Designing a minibinder against an N-acetyltransferase domain-containing protein

The target is an N-acetyltransferase domain-containing protein from Pseudomonadota.

Target sequence: MPLPSLQIRDATEPDIPAIQAIYAHHVLHGTATFEEIPPDEAGMKRRLRTLQEASLPFLVAELDGMVRGYCYANFYHTRSAYRYTLEDTVYLEEGWRGRGLGKALLSALLERCEAGGWRQMVALIGDSTNAGSIGLHRSLGFRQIGILEKVGLKFGQWHDVVMMQKNLGKGSSDTP

Starting binder sequence: NPDANSRLGRILSRAFRKAARRAKREGRDDFEEILRDFFDHFGFDYDEAYERYGERMREIFEEVMRE

Structure prediction before any mutation:
Amino acid sequence: MPLPSLQIRDATEPDIPAIQAIYAHHVLHGTATFEEIPPDEAGMKRRLRTLQEASLPFLVAELDGMVRGYCYANFYHTRSAYRYTLEDTVYLEEGWRGRGLGKALLSALLERCEAGGWRQMVALIGDSTNAGSIGLHRSLGFRQIGILEKVGLKFGQWHDVVMMQKNLGKGSSDTP
Amino acid sequence: NPDANSRLGRILSRAFRKAARRAKREGRDDFEEILRDFFDHFGFDYDEAYERYGERMREIFEEVMRE
Repeated sequence: MPLPSLQIRDATEPDIPAIQAIYAHHVLHGTATFEEIPPDEAGMKRRLRTLQEASLPFLVAELDGMVRGYCYANFYHTRSAYRYTLEDTVYLEEGWRGRGLGKALLSALLERCEAGGWRQMVALIGDSTNAGSIGLHRSLGFRQIGILEKVGLKFGQWHDVVMMQKNLGKGSSDTP
Repeated sequence: NPDANSRLGRILSRAFRKAARRAKREGRDDFEEILRDFFDHFGFDYDEAYERYGERMREIFEEVMRE
């Protein structure tokens, strides 16, 4: 169930400090991303602008006036055969898991992507021990399709990538 | 060019026109620099993306610079 003062909305430029801080924490202290050097605020601002100008959703979870998480969709691949396939990204501020924020974010993202005519969503989840992200995606109808074992080296240890996928809208039942 | 005329190619073309106009307002005029930055924000490999979309993006860039 949604939290009383939770709002899921499009990200705007004033949100960038919070978005950058959330991502930087995961870059420096976690394995949900294999990036090792966080982008600065200018870099995140450019990412926000570029994705939104491509009509890709970039959303924040605002709880009690504070941004506590974000998500966005990106193209899965450059080749035109993949032109209906997206990849999702979801991050929550440390300490804010288990409160429905991730589900609210990802659910809203999926709705936006279905409305945009997209047909497949892929999630690449680092690491196989990330039960929170795996559980979140499974709860919204993603299926696990495989594990890329030990493909990332971070903090002196090898980490897996779990691959999950969900049909959007009509999926592959017709050609658009 | 079949890639540039695809759904993804048309989306990228519209987005790149906006990015090129912004770069022009900022006084930037180096096509390769601007295009690398643009593709980087999608996580695209530059050489792979250029092979598919680069000629169309150059056309857009030239149109924007003439405005």

All structures and outcomes described here are computed predictions that no experiment has verified.

The first variant changes binder phenylalanine 42 to tryptophan and arginine 52 to aspartate. Phe42, in helix 2, rests against the target's Thr50, Leu51, Ala54, Leu56 and Phe75, with a backbone hydrogen bond to Asn74. Arg52, in helix 3, lies against target Thr78 and the like-charged Arg79. The predicted interaction is greatly weakened, and the starting design remains the incumbent. No reliable placement emerges. Tryptophan may be too bulky, or the short aspartate may lose more packing than its favorable charge repays.

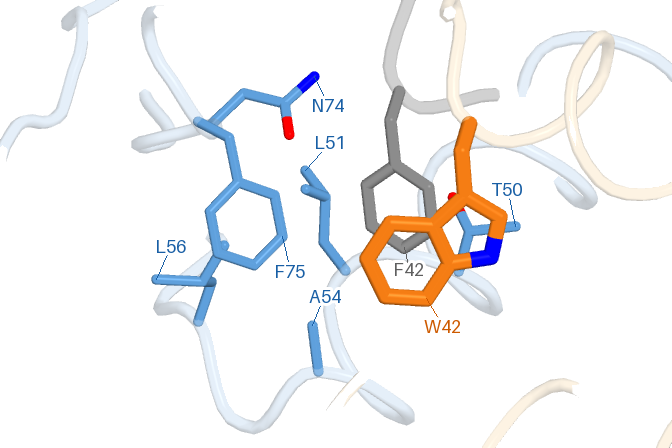
Phenylalanine 42 to tryptophan near target Thr50, Leu51, Ala54 and Phe75, with the old side chain gray, the new one orange and target residues blue. In every panel, a dashed line is a polar contact in that particular model; some don't hold up in repeat predictions, and the text doesn't count them.

The next swaps are arginine 7 to glutamine and histidine 41 to tyrosine. Arg7, in helix 1, hydrogen-bonds to the backbone of target Arg83 and Gly116 and leans on Arg83, Tyr84 and Trp118. His41, in helix 2, meets target Arg46, Arg47 and Thr50. Binding probably deteriorates sharply, and the variant is dropped. Its position on the target is uncertain. Glutamine may not reach both backbone sites, and tyrosine may crowd the target helix.

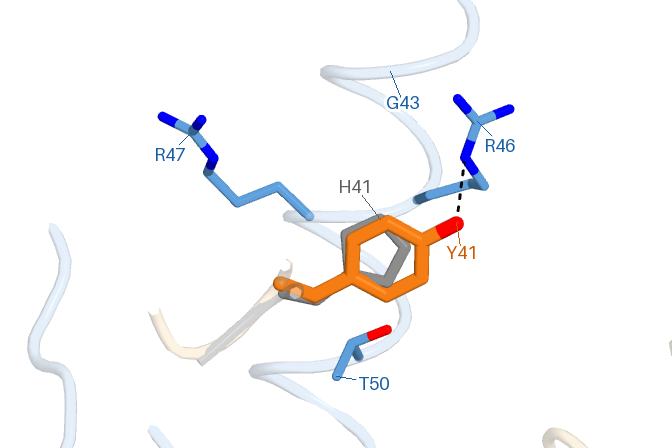
Histidine 41 to tyrosine beside target Arg46, Arg47 and Thr50.

Another variant takes isoleucine 11 to lysine and tyrosine 53 to isoleucine. Ile11, in helix 1, touches target Ala54, Phe75 and Trp118, while Tyr53, in helix 3, rests on target Thr78 and hydrogen-bonds to its backbone. This is likely a poorer binder than the incumbent and is set aside. With no dependable structure, chemistry offers two guesses: lysine brings charge into a nonpolar patch, and isoleucine has no hydroxyl to donate a hydrogen bond.

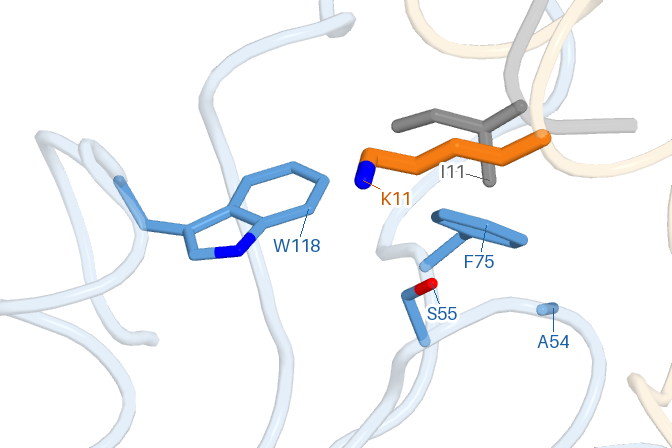
Isoleucine 11 to lysine among target Ala54, Phe75 and Trp118.

Histidine 41 to tyrosine is then paired with phenylalanine 42 to tryptophan. The original residues together cover the target helix from Arg46 to Ala54, and Phe42 also reaches target Phe75. The modelled interaction is much weaker, so neither swap is kept. The complex is too uncertain to inspect, but two enlarged rings side by side may hold the helices apart.

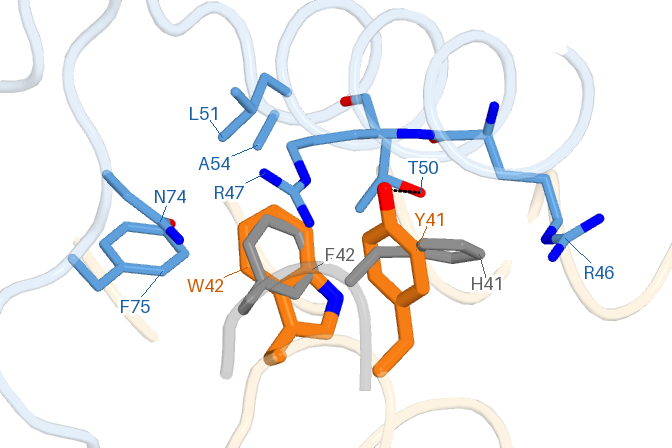
Phenylalanine 42 to tryptophan and histidine 41 to tyrosine, facing target Arg46, Arg47, Thr50 and Phe75.

Next come arginine 7 to methionine and aspartate 37 to glutamine. Arg7 bonds to the target backbone at Arg83 and Gly116, and Asp37, in helix 2, forms a salt bridge with target Arg46. Binding probably deteriorates, and the incumbent stays. No trustworthy arrangement is found. Methionine keeps some of arginine's length but cannot donate its hydrogen bonds, and glutamine has no charge for the salt bridge, so either swap could be responsible.

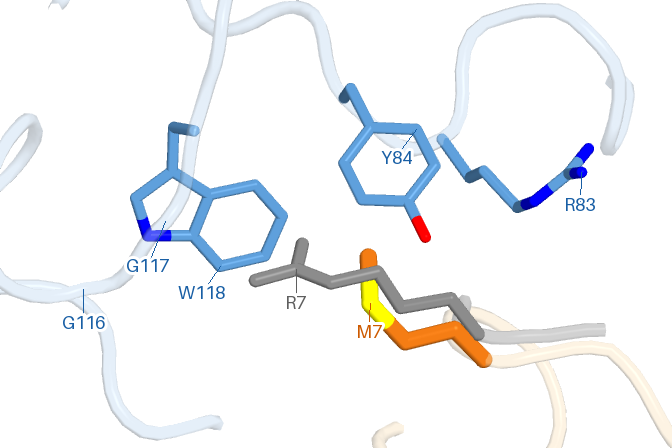
Arginine 7 to methionine near target Arg83, Tyr84, Gly116 and Trp118.

Within helix 1, a variant changes arginine 7 to leucine and leucine 8 to serine. Beside Arg7 and its contacts with target Arg83, Tyr84, Gly116 and Trp118, Leu8 nestles against target Phe75, Thr78 and Arg83. The result is likely a far poorer binder and is discarded. Its placement is unresolved, but the pair plausibly removes both a polar anchor and the hydrophobic packing next to it.

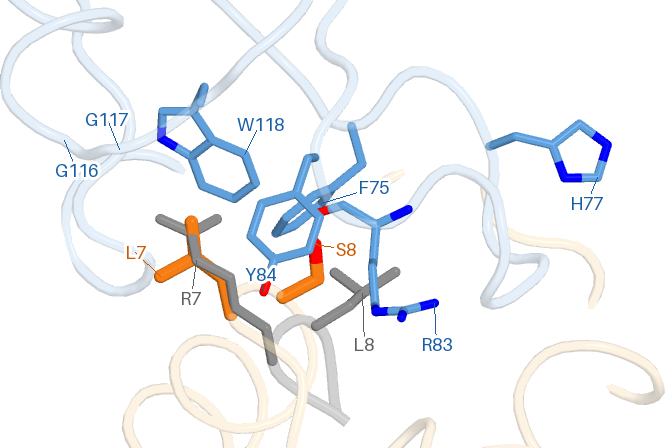
Arginine 7 to leucine and leucine 8 to serine, with target Phe75, Arg83, Tyr84 and Trp118.

The following variant combines aspartate 3 to glutamate with phenylalanine 42 to leucine. Asp3, in the opening loop, hydrogen-bonds to target Ser80, and Phe42 fills the patch between target Thr50 and Phe75. The predicted interaction is strengthened, and this variant becomes the incumbent. Glu3 lies against Ser80 and bonds to its backbone. Leu42 keeps Thr50, Phe75 and the backbone bond to Asn74, but lets go of Leu51, Ala54 and Leu56. Binder Glu26 gains a salt bridge with target Arg49, while binder Ile11 leaves target Ala54. Glutamate's longer reach or an easier fit for leucine could account for the gain.

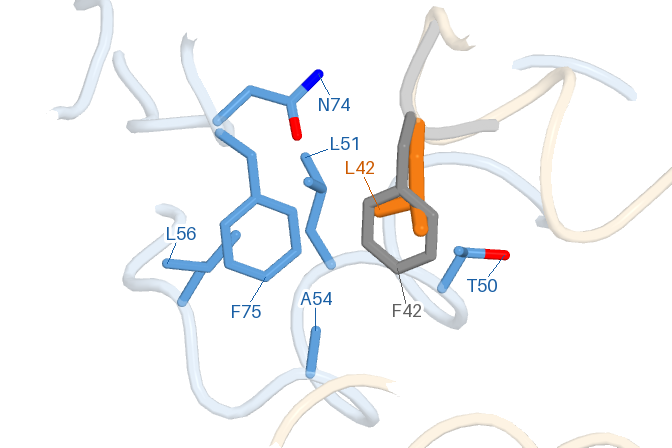
Phenylalanine 42 to leucine near target Thr50, Leu51, Ala54, Asn74 and Phe75.

On this new base, the swaps are glutamate 3 to lysine and aspartate 37 to glycine, at the residues that engage target Ser80 and Arg46, respectively. Binding probably deteriorates greatly, and both are dropped. Neither new residue holds a lasting contact, although binder His41 gains a hydrogen bond to Arg46. Losing two acids may be costly against this arginine-rich surface, and glycine may also loosen helix 2.

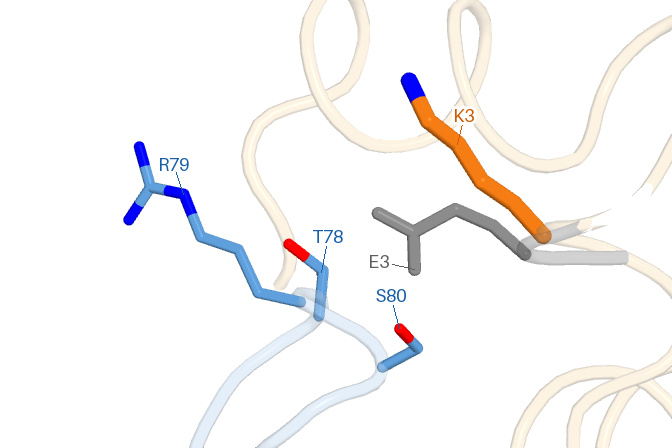
Glutamate 3 to lysine near target Thr78, Arg79 and Ser80.

Arginine 7 to proline is tried with histidine 41 to glycine. Arg7 spans target Arg83, Tyr84, Gly116 and Trp118, and His41 lies on target Arg46, Arg47 and Thr50. This is likely a poorer binder than the incumbent, which is retained. Pro7 touches only Arg83, and Gly41 makes a backbone hydrogen bond to Arg47. Binder Ser6 and Leu8 take over from Glu3 at target Ser80, and binder Asp37 settles against Arg46, but binder Ile11 loses Trp118. The missing arginine bonds and the rearranged start of helix 1 may outweigh the new contacts.

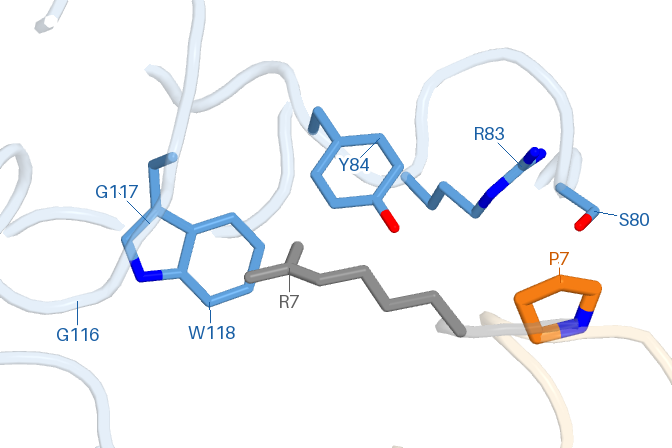
Arginine 7 to proline near target Ser80, Arg83, Gly116 and Trp118.

A further variant takes arginine 7 to lysine and phenylalanine 44 to tryptophan. Arg7 supplies the bonds to target Arg83 and Gly116, while Phe44, in the loop after helix 2, sits on target Phe75 and Thr78. The computed interaction is greatly weakened, and the variant is not kept. No credible complex results. Lysine preserves the charge but lacks arginine's flat, branched hydrogen-bonding tip, and tryptophan may overfill the space beside Phe75.

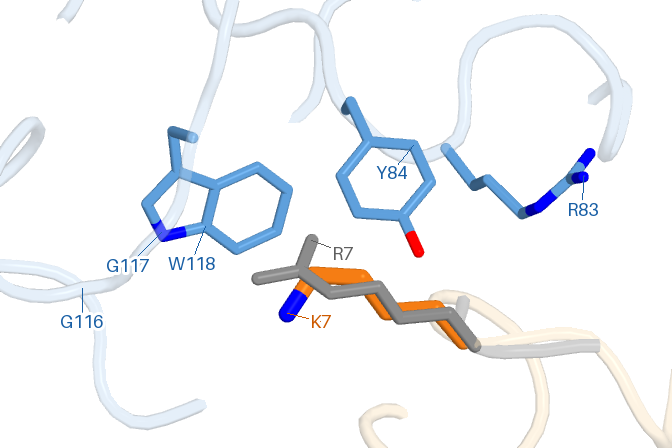
Arginine 7 to lysine beside target Arg83, Tyr84, Gly116 and Trp118.

Then glutamate 3 to isoleucine accompanies alanine 15 to isoleucine. Glu3 bonds to target Ser80, and Ala15, in helix 1, sits against target Glu53 and Ala54. Binding probably falls off steeply, leaving the incumbent in place. Ile3 only grazes Ser80, while Ile15 keeps alanine's partners. Binder Ile11 regains Ala54, and binder Arg14 and His41 add hydrogen bonds to target Glu53 and Arg47, respectively. However, Arg7 loses its bond to target Arg83, Leu12 leaves target Phe75, and Glu26 parts from target Arg49. Extra bulk at position 15 may shift helix 1, compounding the loss at Ser80.

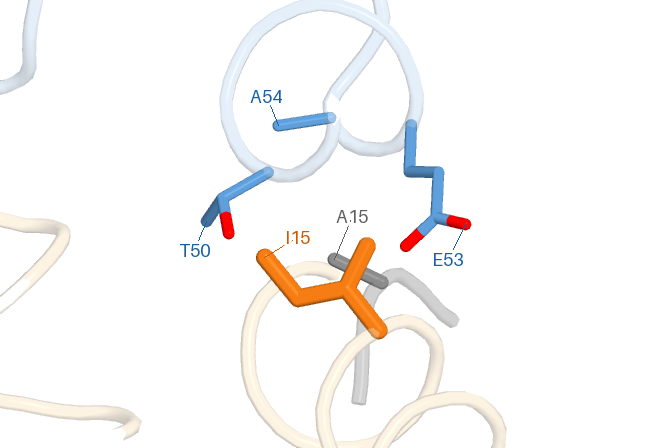
Alanine 15 to isoleucine opposite target Thr50, Glu53 and Ala54.

In helix 3, the next swaps are glutamate 48 to valine and arginine 52 to lysine. Glu48 hydrogen-bonds to target Thr78 and forms a salt bridge with target Arg79, and Arg52 lies against both. The variant is likely a poorer binder and is set aside. Val48 merely touches Thr78, and Lys52 only Arg79. Binder His41 gains a backbone bond to target Asn74, but Glu3 loses its bond to target Ser80, Arg7 leaves target Trp118 and Leu8 leaves Thr78. A looser hold on the target loop around Thr78 seems to spread to helix 1.

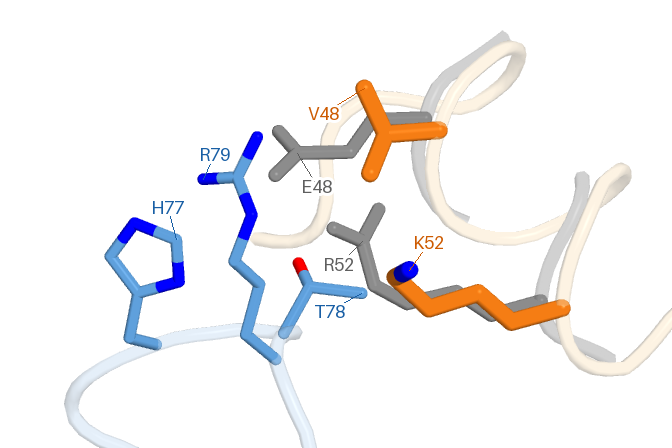
Arginine 52 to lysine and glutamate 48 to valine, beside target His77, Thr78 and Arg79.

Another variant returns glutamate 3 to aspartate and changes arginine 52 to glutamate. Glu3 meets target Ser80, and Arg52 meets Thr78 and Arg79 in the same target loop. The predicted interaction is much weaker, so the incumbent stands. The binder has no well-defined placement. Since the starting design accommodates Asp3, suspicion falls more on position 52, where arginine's packing may matter more than its repulsion from Arg79.

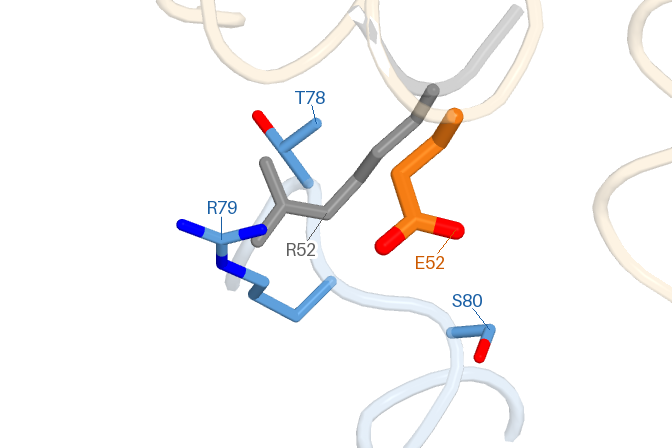
Arginine 52 to glutamate near target Thr78, Arg79 and Ser80.

Glutamate 3 to histidine comes next, with phenylalanine 44 to asparagine. Glu3 bonds to the backbone of target Ser80, and Phe44 covers target Phe75 and Thr78. Binding probably deteriorates severely, and neither swap is carried forward. The structure is too doubtful to show contacts. Histidine lacks the acid group, and a small, polar asparagine would likely leave Phe75 poorly covered.

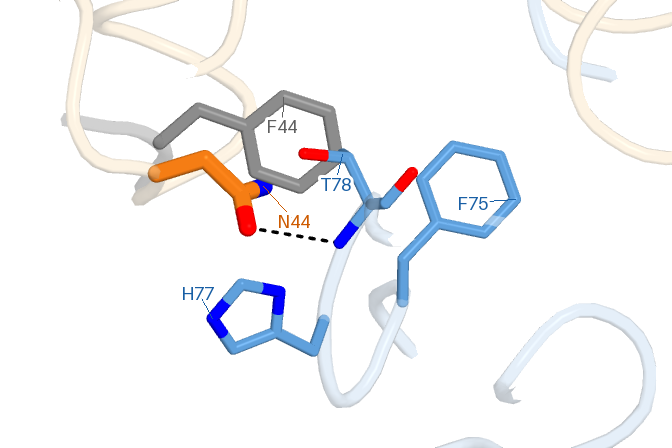
Phenylalanine 44 to asparagine near target Phe75, His77 and Thr78.

The next pair is leucine 42 to glutamate and glutamate 48 to threonine. Leu42 touches target Thr50 and Phe75 and bonds to Asn74 through its backbone, while Glu48 engages target Thr78 and Arg79. This is likely a far poorer binder, and it is dropped. No convincing bound structure emerges. Burying an acid in a largely nonpolar patch is probably costly, and threonine may be too short to replace Glu48.

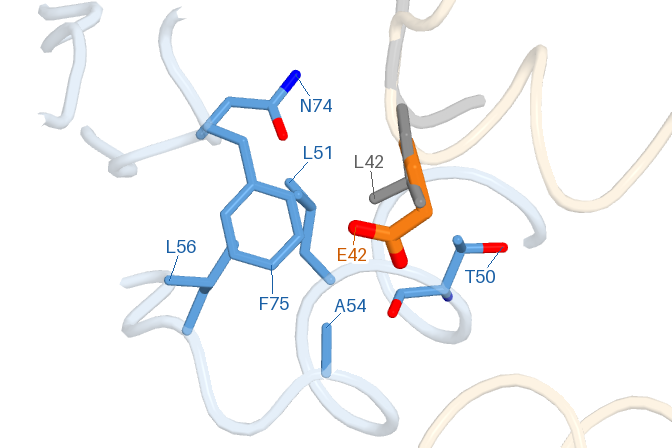
Leucine 42 to glutamate near target Thr50, Asn74 and Phe75, with the variant laid onto the earlier design's pose.

A variant then joins alanine 4 to valine with histidine 41 to glycine. Ala4, in the opening loop, has no lasting target contact, and His41 rests on target Arg46, Arg47 and Thr50. The predicted interaction is greatly strengthened, and this becomes the incumbent. Val4 also stays clear of the target, while Gly41 makes a backbone hydrogen bond to Arg47. Binder Asp40 takes over the salt bridge with Arg46 from Asp37, which now lies against that arginine, and binder Glu48 loses its bridge to target Arg79. Removing the ring may let helix 2 sit closer, a benefit that Pro7 could have masked earlier, though valine's share cannot be separated out.

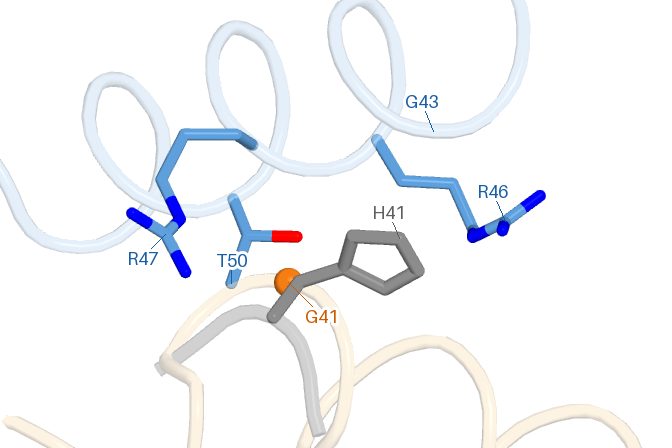
Histidine 41 to glycine opposite target Arg46, Arg47 and Thr50.

From there, the swaps are glycine 43 to aspartate and phenylalanine 61 to histidine. Gly43, in the loop after helix 2, just brushes target Arg47, and Phe61, in helix 3, has no persistent target contact. Binding probably improves, and both swaps are kept. Asp43 only skims target Arg47 and Asn74, and His61 remains off the interface. The contacts do not explain the gain, though added negative charge near Arg47 might help.

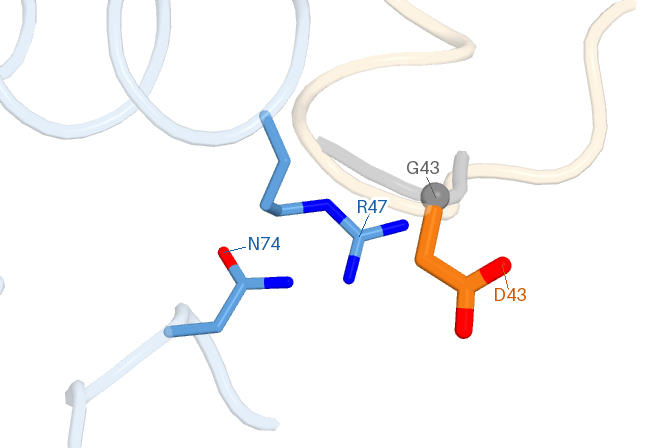
Glycine 43 to aspartate near target Arg47 and Asn74.

This variant is the best overall, carrying Glu3, Val4, Gly41, Leu42, Asp43 and His61. Its interface is modelled with confidence, and it is predicted to bind far better than the starting design.

Final binder sequence: NPEVNSRLGRILSRAFRKAARRAKREGRDDFEEILRDFFDGLDFDYDEAYERYGERMREIHEEVMRE

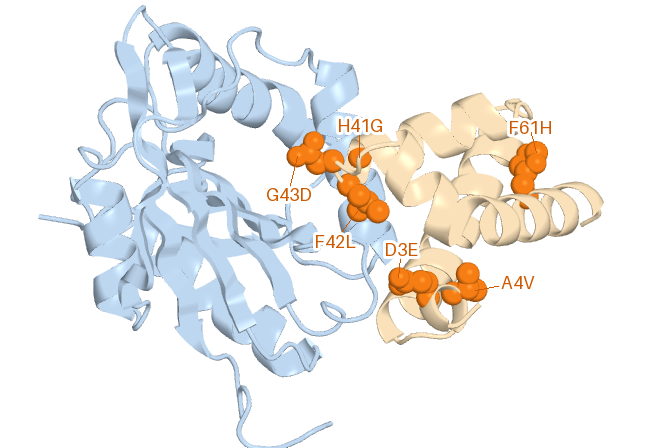
The whole final complex, with the target pale blue, the binder pale orange and side chains that differ from the start as orange spheres.

The predictions favor a binder that surrounds target Phe75 with hydrophobic side chains, here Leu8, Ile11, Leu12, Leu42 and Phe44. They also favor arginine at binder position 7, bonding to the backbone of target Arg83 and Gly116 and resting on Tyr84 and Trp118. The target loop from Thr78 to Ser80 suits long side chains able to hydrogen-bond, namely Glu3, Glu48, Arg52 and Tyr53. Against the target helix, the preferred design has small residues at positions 15 and 41, with binder Asp40, Glu26 and Arg22 forming salt bridges to target Arg46, Arg49 and Glu53, respectively.

Because every swap is tested with a partner, the cautions are inferences. The predictions disfavor replacing Arg7, enlarging positions 15, 41, 42 or 44, putting charged or small polar residues around target Phe75, removing the acid at position 3, and placing an acid at position 52 despite the nearby target Arg79.